Scientist: Which surface does this minibinder cover on the MotB family chemotaxis protein from Leptospira interrogans?

Target: MGNYPGNLIIIEGHTDNVPIRTKKFSDNWQLSGERALSVLHYFLESKILDPRNFSLAGYGEFQPIVSNDTPENRALNRRVDIVVVPR

Starting binder: QMSFADILKKVAVLLEKFAIKLQAEENVISGVSVKLDKDRKRFTFTLVYPDSSDSKEDMQVIFNFKSFKDLLREILKAQ

This is the structural model for those sequences.
Amino acid sequence: MGNYPGNLIIIEGHTDNVPIRTKKFSDNWQLSGERALSVLHYFLESKILDPRNFSLAGYGEFQPIVSNDTPENRALNRRVDIVVVPR
Amino acid sequence: QMSFADILKKVAVLLEKFAIKLQAEENVISGVSVKLDKDRKRFTFTLVYPDSSDSKEDMQVIFNFKSFKDLLREILKAQ
Repeated sequence: MGNYPGNLIIIEGHTDNVPIRTKKFSDNWQLSGERALSVLHYFLESKILDPRNFSLAGYGEFQPIVSNDTPENRALNRRVDIVVVPR
Repeated sequence: QMSFADILKKVAVLLEKFAIKLQAEENVISGVSVKLDKDRKRFTFTLVYPDSSDSKEDMQVIFNFKSFKDLLREILKAQ
């Protein structure tokens, strides 16, 4: 069965609902995953947190924290959440 | 070995250093916030990213050291 030997750190990437297509990112799914991965790499480079305690997810535009109906709200959805969960 | 409070402190310190690094190289984060979900006993640090329409004005202010230290202090008091 699964084992949680320490605290879990979950890195969750998100975008707003504006479609993107760039040389680097083909869609919001890829952007959200790359945002989360960039943060993960930064934490791992520090070498003070155990890699086995991390989880990574990209949600594209589909887990907004607020509606995407205003520029202000869209700004809040363009985010990475770093969730620390005690065991 | 490491306590939940120790993990939170290290995450906060690393995010502060991350913001300083990005300010020196390239602005990719417009802000950070912290939420405590008391029902689920979890802390969420949120990094906010710019868009092209209004991001440069907001994006020149990534982290305020005084504000970040105050936020960290509040997190530690909640323990």

Colleague: An exposed strand edge and the hydrophobic patch beside it. The binder's second strand and following loop pair with the target backbone from R78 to V84, while its first helix covers target N7, I9, Y42, F43 and I48. All structures and outcomes here are computed, not measured.

Scientist: What does the binder change F43Y do?

Colleague: Binder F43 pairs backbone to backbone with target V84. The change is predicted to be neutral and is not kept. Tyrosine makes the same bond, which needs no particular side-chain group.

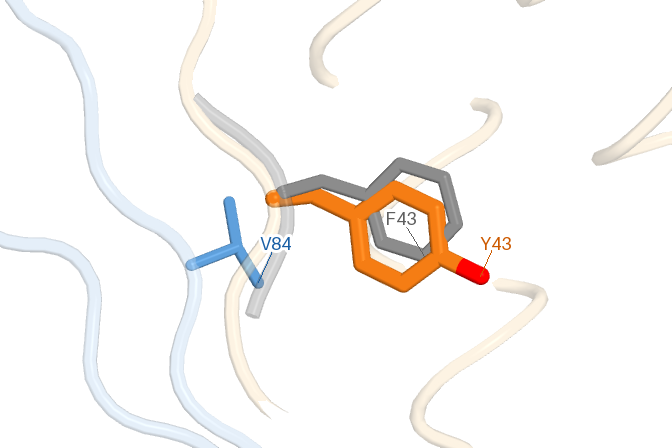
F43Y beside target V84, with the old side chain gray, the new one orange and the target blue. The close-ups each come from a single predicted structure, whose polar contacts are dashed; the description keeps to bonds found in a majority of the models.

Scientist: And L47E with Y49H?

Colleague: Strand residue L47 pairs with target V80 and touches I82; loop residue Y49 lies against target R35 and R78 through V80. Together the changes are predicted to weaken binding, so both are dropped. No reliable pose emerges, but a charge beside hydrophobic target I82 may be costly.

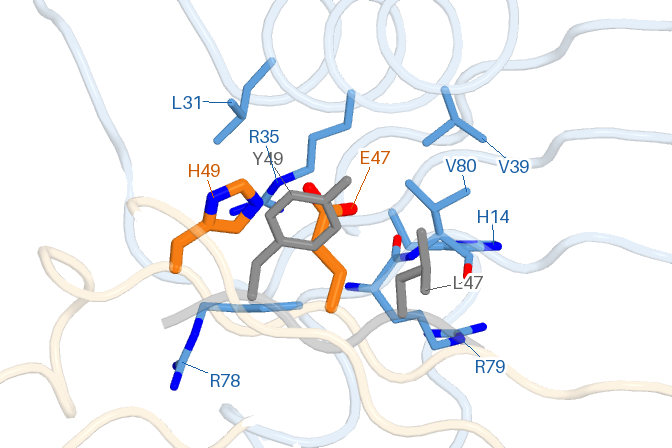
L47E and Y49H overlaid on the earlier pose, near target R35, V39, R78 and V80.

Scientist: What about I7T and F18L, in the first helix?

Colleague: I7 rests on target N7 and I9, and F18 on target Y42. This pair is predicted to strengthen binding and becomes the current lead. T7 keeps those neighbors, reaches target V84 and hydrogen-bonds to N7, as does the backbone of binder S3. L18 still meets target Y42, while binder P50 loses its bond to target R78. A hydroxyl suited to asparagine may explain the gain, though neither change is tested alone.

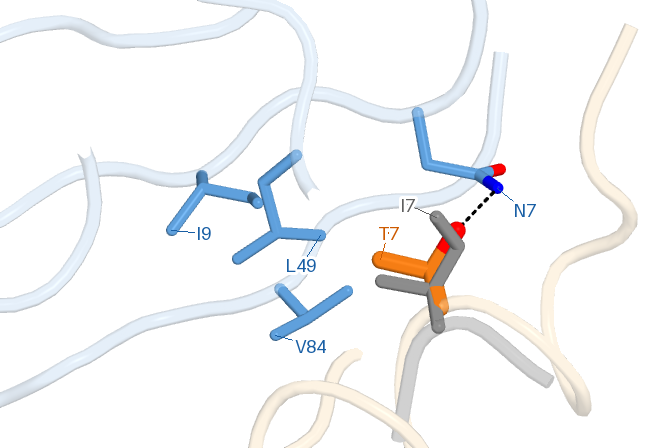
I7T among target N7, I9, L49 and V84.

Scientist: Starting from that design, how do F45L and P50S fare?

Colleague: Strand residue F45 pairs with and leans on target I82; loop residue P50 grazes target R78. The predicted effect is neutral, so the current lead stays. L45 keeps only the backbone bond, S50 has no lasting contact, and the pose shifts. The ring's packing seems dispensable.

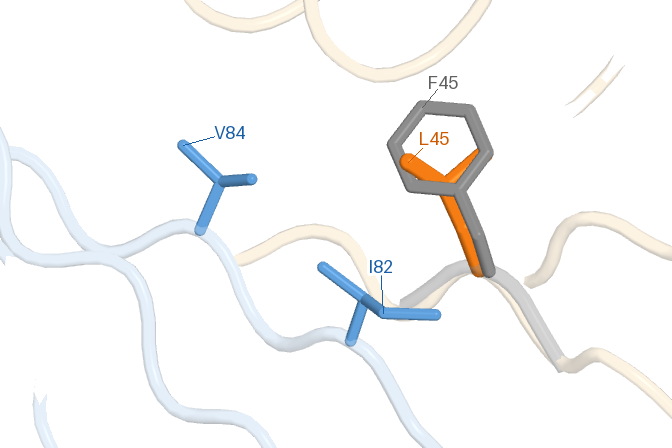
F45L near target I82 and V84.

Scientist: What if Y49F removes the loop tyrosine's hydroxyl?

Colleague: Y49 spans target R35, R78, R79 and V80, with backbone bonding to R78. Predicted binding is about the same, and tyrosine stays. Phenylalanine reproduces those contacts, suggesting the hydroxyl adds little.

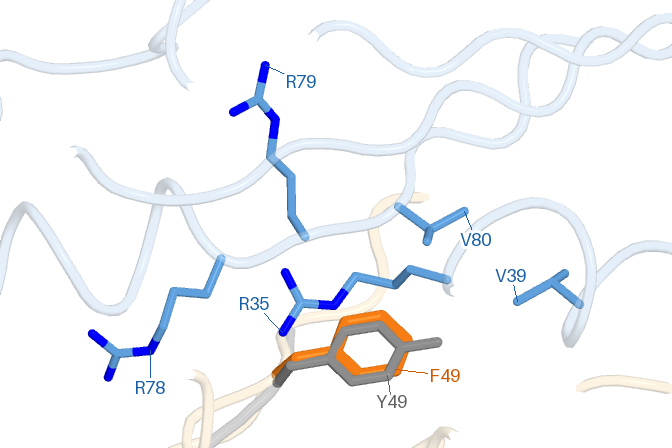
Y49F against target R35, R78, R79 and V80.

Scientist: And D54N, further along?

Colleague: D54 sits in a loop without a stable target partner. Removing its charge is predicted to be neutral and is not adopted. N54 finds no partner either, although binder R42 loses touch with target V85.

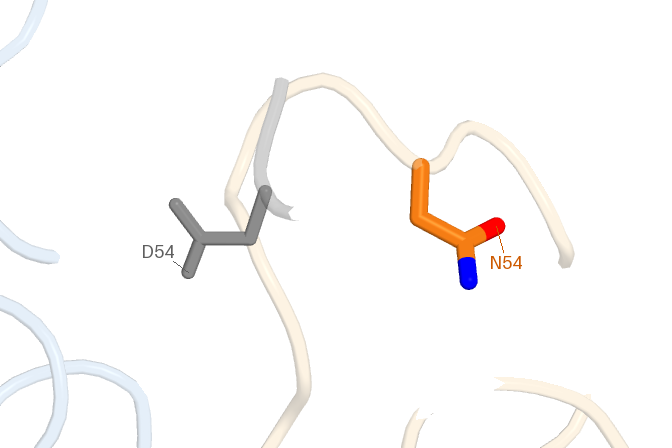
D54N with the old binder overlaid on the new pose and no target residue nearby.

Scientist: Suppose a round combines F43D and L47V?

Colleague: These strand positions pair with target V84 and V80, and L47 also touches target V39 and I82. The combination is predicted to be deleterious and is discarded. Its pose is uncertain, so contacts cannot explain this. Aspartate's poor fit to strands or valine's shorter reach could contribute.

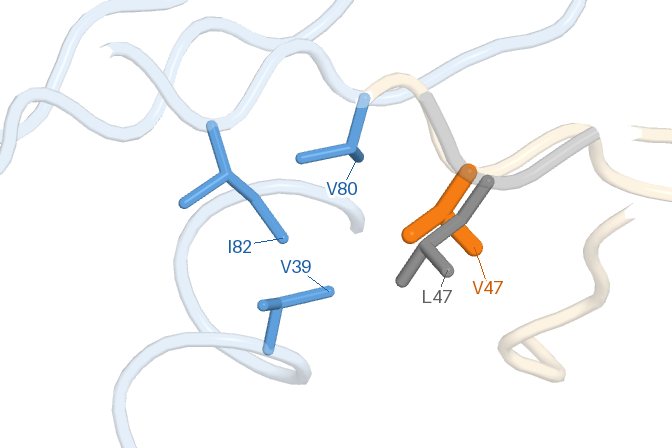
L47V near target V39, V80 and I82.

Scientist: What happens with K10R plus the reversal L18F?

Colleague: In the helix, K10 lies on target I48 and L49, and L18 on target Y42. Binding is predicted to hold level, so neither is retained. R10 adds a hydrogen bond to the target I48 backbone and F18 reaches target V39, but binder L14 and F18 lack the earlier backbone bonds to Y42. Tolerance of the reversal hints that I7T matters more than F18L, though K10R clouds the comparison.

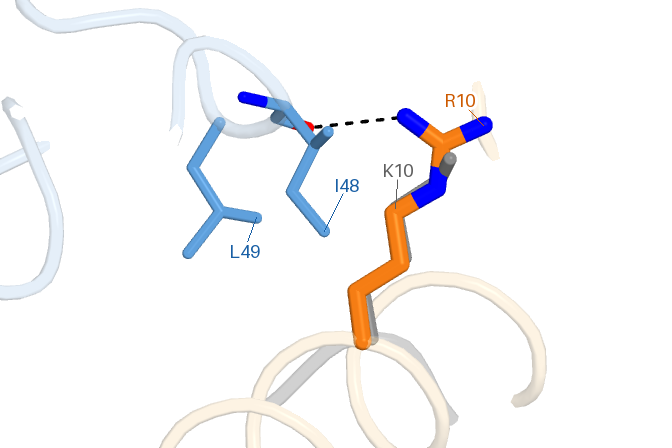
K10R beside target I48 and L49.

Scientist: How about L14M with Y49V?

Colleague: Helix residue L14 nestles among target F43, S46, I48 and L49, while Y49 covers target R35 and R78 through V80. This is predicted to be neutral, leaving the current lead in place. M14 gives up target I48, and V49 gives up target R79 and V80. Both remain hydrophobic and keep a backbone bond, which may suffice.

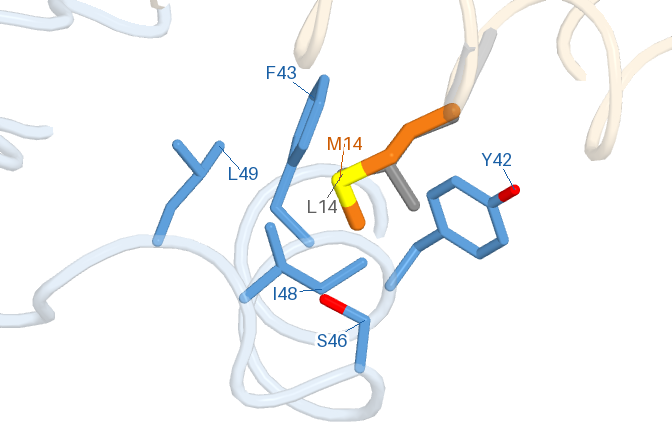
L14M among target Y42, F43, S46, I48 and L49.

Scientist: And F43Y together with D54K?

Colleague: Binder F43 pairs with target V84, while D54 has no regular partner. Predicted binding hardly moves, and both are set aside. Y43 preserves the pairing and K54 stays unengaged, so charge there appears unimportant.

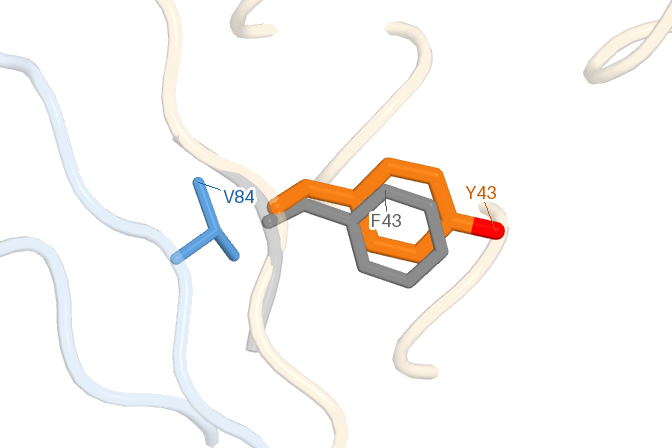
F43Y next to target V84.

Scientist: What do Y49R and D54G do?

Colleague: Of the two old residues, only Y49 engages the target, around R35 and R78. The pair is predicted to be neutral and is not carried forward. G54 remains free, and R49 sits near those like-charged arginines while still pairing with the R78 backbone. The contacts don't explain why repulsion costs so little.

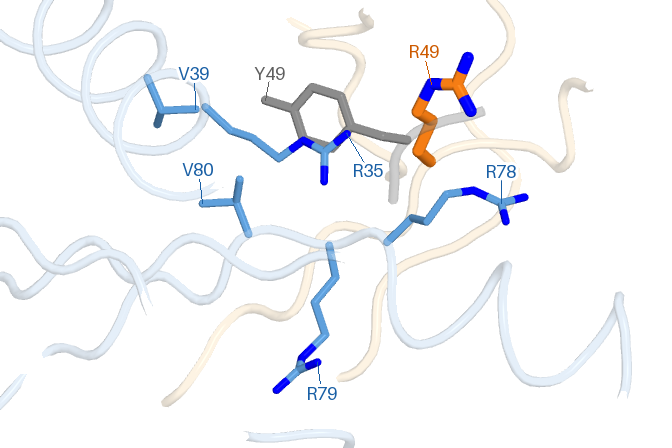
Y49R near target R35, R78 and R79.

Scientist: What about K35Y, on the binder's first strand?

Colleague: K35 has no persistent target contact. The change is predicted to leave binding much as it is, so lysine stays. Tyrosine makes none either, probably being too far from the interface.

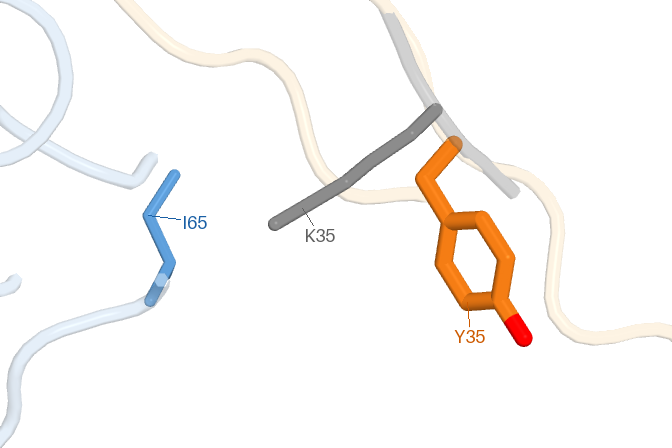
K35Y with target I65.

Scientist: And if Y49R comes with K10V?

Colleague: K10 leans on target I48 and L49, and Y49 on the target's arginine cluster. The prediction is neutral, and the current lead stands. V10 keeps both neighbors, suggesting that lysine serves there mainly through its carbon chain. R49 only brushes target A75 and R78.

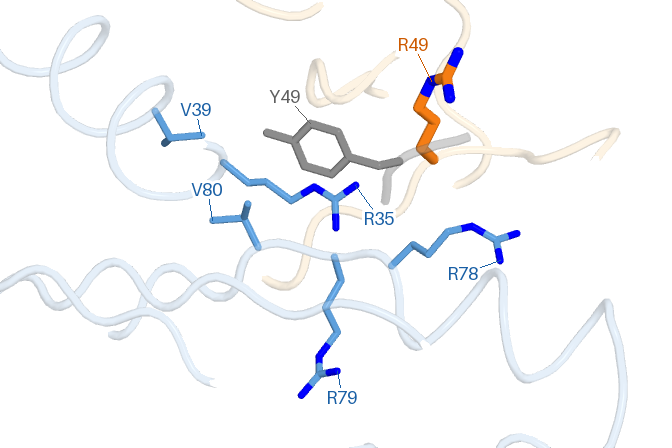
Y49R with target R35, V39, R78 and V80.

Scientist: How does L14I with Y49F compare?

Colleague: L14 sits in the patch around target F43 and bonds through its backbone to Y42; Y49 lies along target R78 through V80. Neither stronger nor weaker binding is predicted, so the pair is left behind. I14 trades its bond for packing against target Y42, and F49 mimics tyrosine. Similar hydrophobic shapes seem interchangeable here.

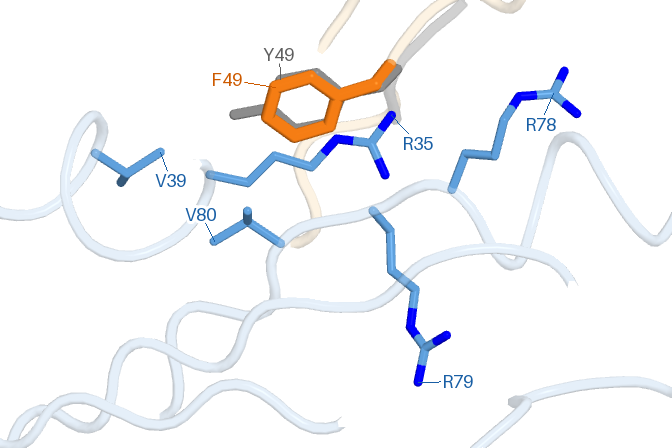
Y49F beside target R35, V39, R78 and V80.

Scientist: What does D51S do in the loop?

Colleague: D51 forms a salt bridge with target R78 but also sits near the negative target D16. Serine is predicted to be neutral and is not kept. It only skims R78, so lost attraction and relieved repulsion may cancel.

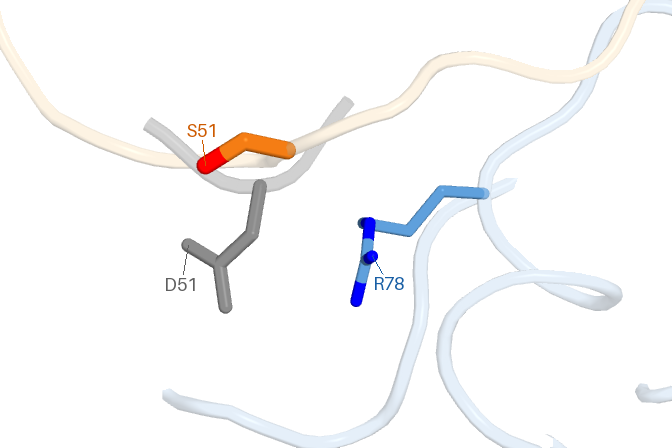
D51S beside target R78.

Scientist: And a round with L18E and Y49Q?

Colleague: L18 rests against target Y42, and Y49 against target R35 and R78 through V80. These changes are predicted to weaken binding and are rejected. E18 retains the Y42 contacts; Q49 hydrogen-bonds to target R35 but loses R79 and V80. Since binder position 49 tolerates varied replacements, I suspect the glutamate on a hydrophobic helix face, though it is not tested separately.

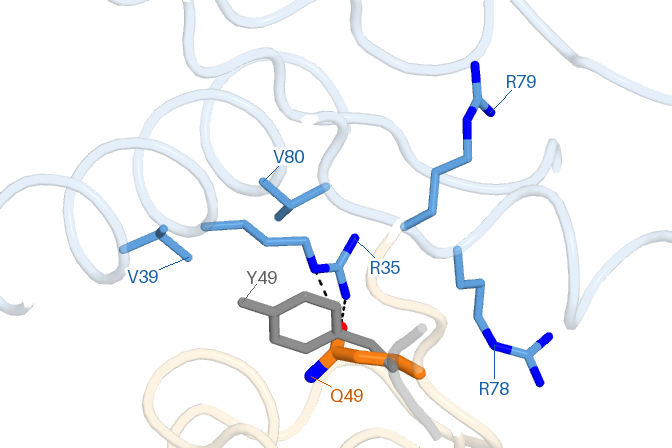
Y49Q near target R35, R78, R79 and V80.

Scientist: What about K41V, early in the second strand?

Colleague: K41 makes only glancing contact with target P86. Valine is predicted to strengthen binding greatly, and this becomes the current lead. The pose shifts, and V41 takes over the backbone pairing with target V84 from binder F43. Binder D39 now reaches target P86, and binder R40 lies on target V83 and V85. Valine's branched side chain favors strands, which plausibly stabilizes this new alignment.

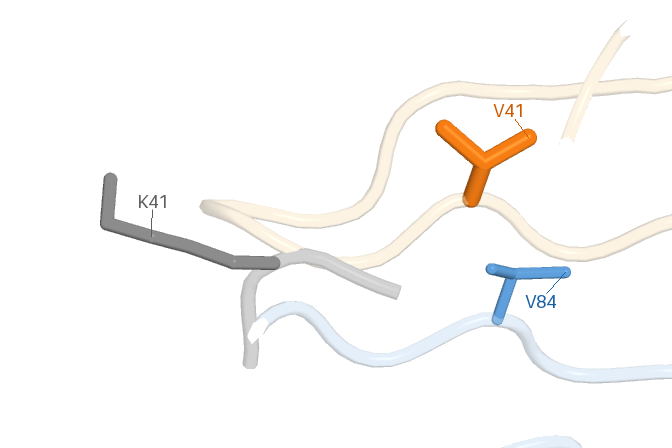
K41V beside target V84, with the old binder overlaid on the new pose.

Scientist: Which design comes out best overall?

Colleague: The one carrying I7T, F18L and K41V, which is predicted to bind far better than the start, with a confidently modelled interface.

Final binder: QMSFADTLKKVAVLLEKLAIKLQAEENVISGVSVKLDKDRVRFTFTLVYPDSSDSKEDMQVIFNFKSFKDLLREILKAQ

Its strand pairing has slid by two residues: binder V41, F43, F45 and L47 now pair with target V84, I82, V80 and R78, respectively. Binder R42 forms salt bridges with target E12 and D81, while binder Y49 and D51 leave the interface.

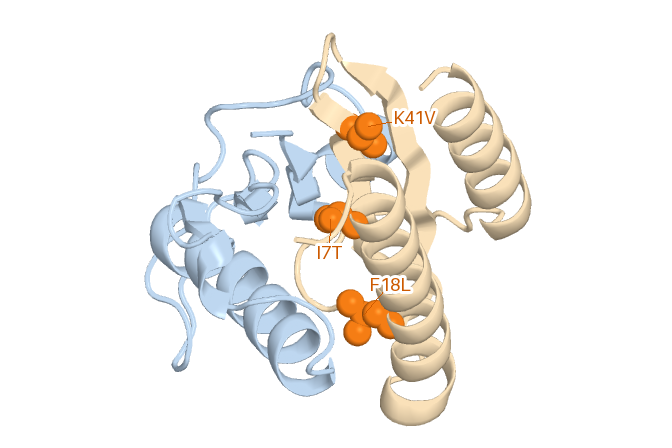
The final complex, target pale blue and binder pale orange, with side chains that differ from the start as orange spheres.

Scientist: So what does this target want from a binder?

Colleague: The predictions favor a strand paired along the target's exposed edge, with valine at binder position 41 and hydrophobic or aromatic residues at 43, 45 and 47. Between them, binder R42 and T44 supply polar partners for target D81.

On the binder helix, they favor hydrophobic residues at 4, 8, 14, 15 and 18 to cover the patch around target V84, I82, F43 and Y42. Binder position 10 needs some carbon surface for target I48 and L49, and position 7 probably benefits from a small hydrogen-bonding side chain facing target N7.

They disfavor the combinations placing acidic residues at binder 18, 43 or 47, although each includes a second change. The replacements at binder 35, 49, 51 and 54 bring no predicted gain, but those lessons all come from before the strand slides.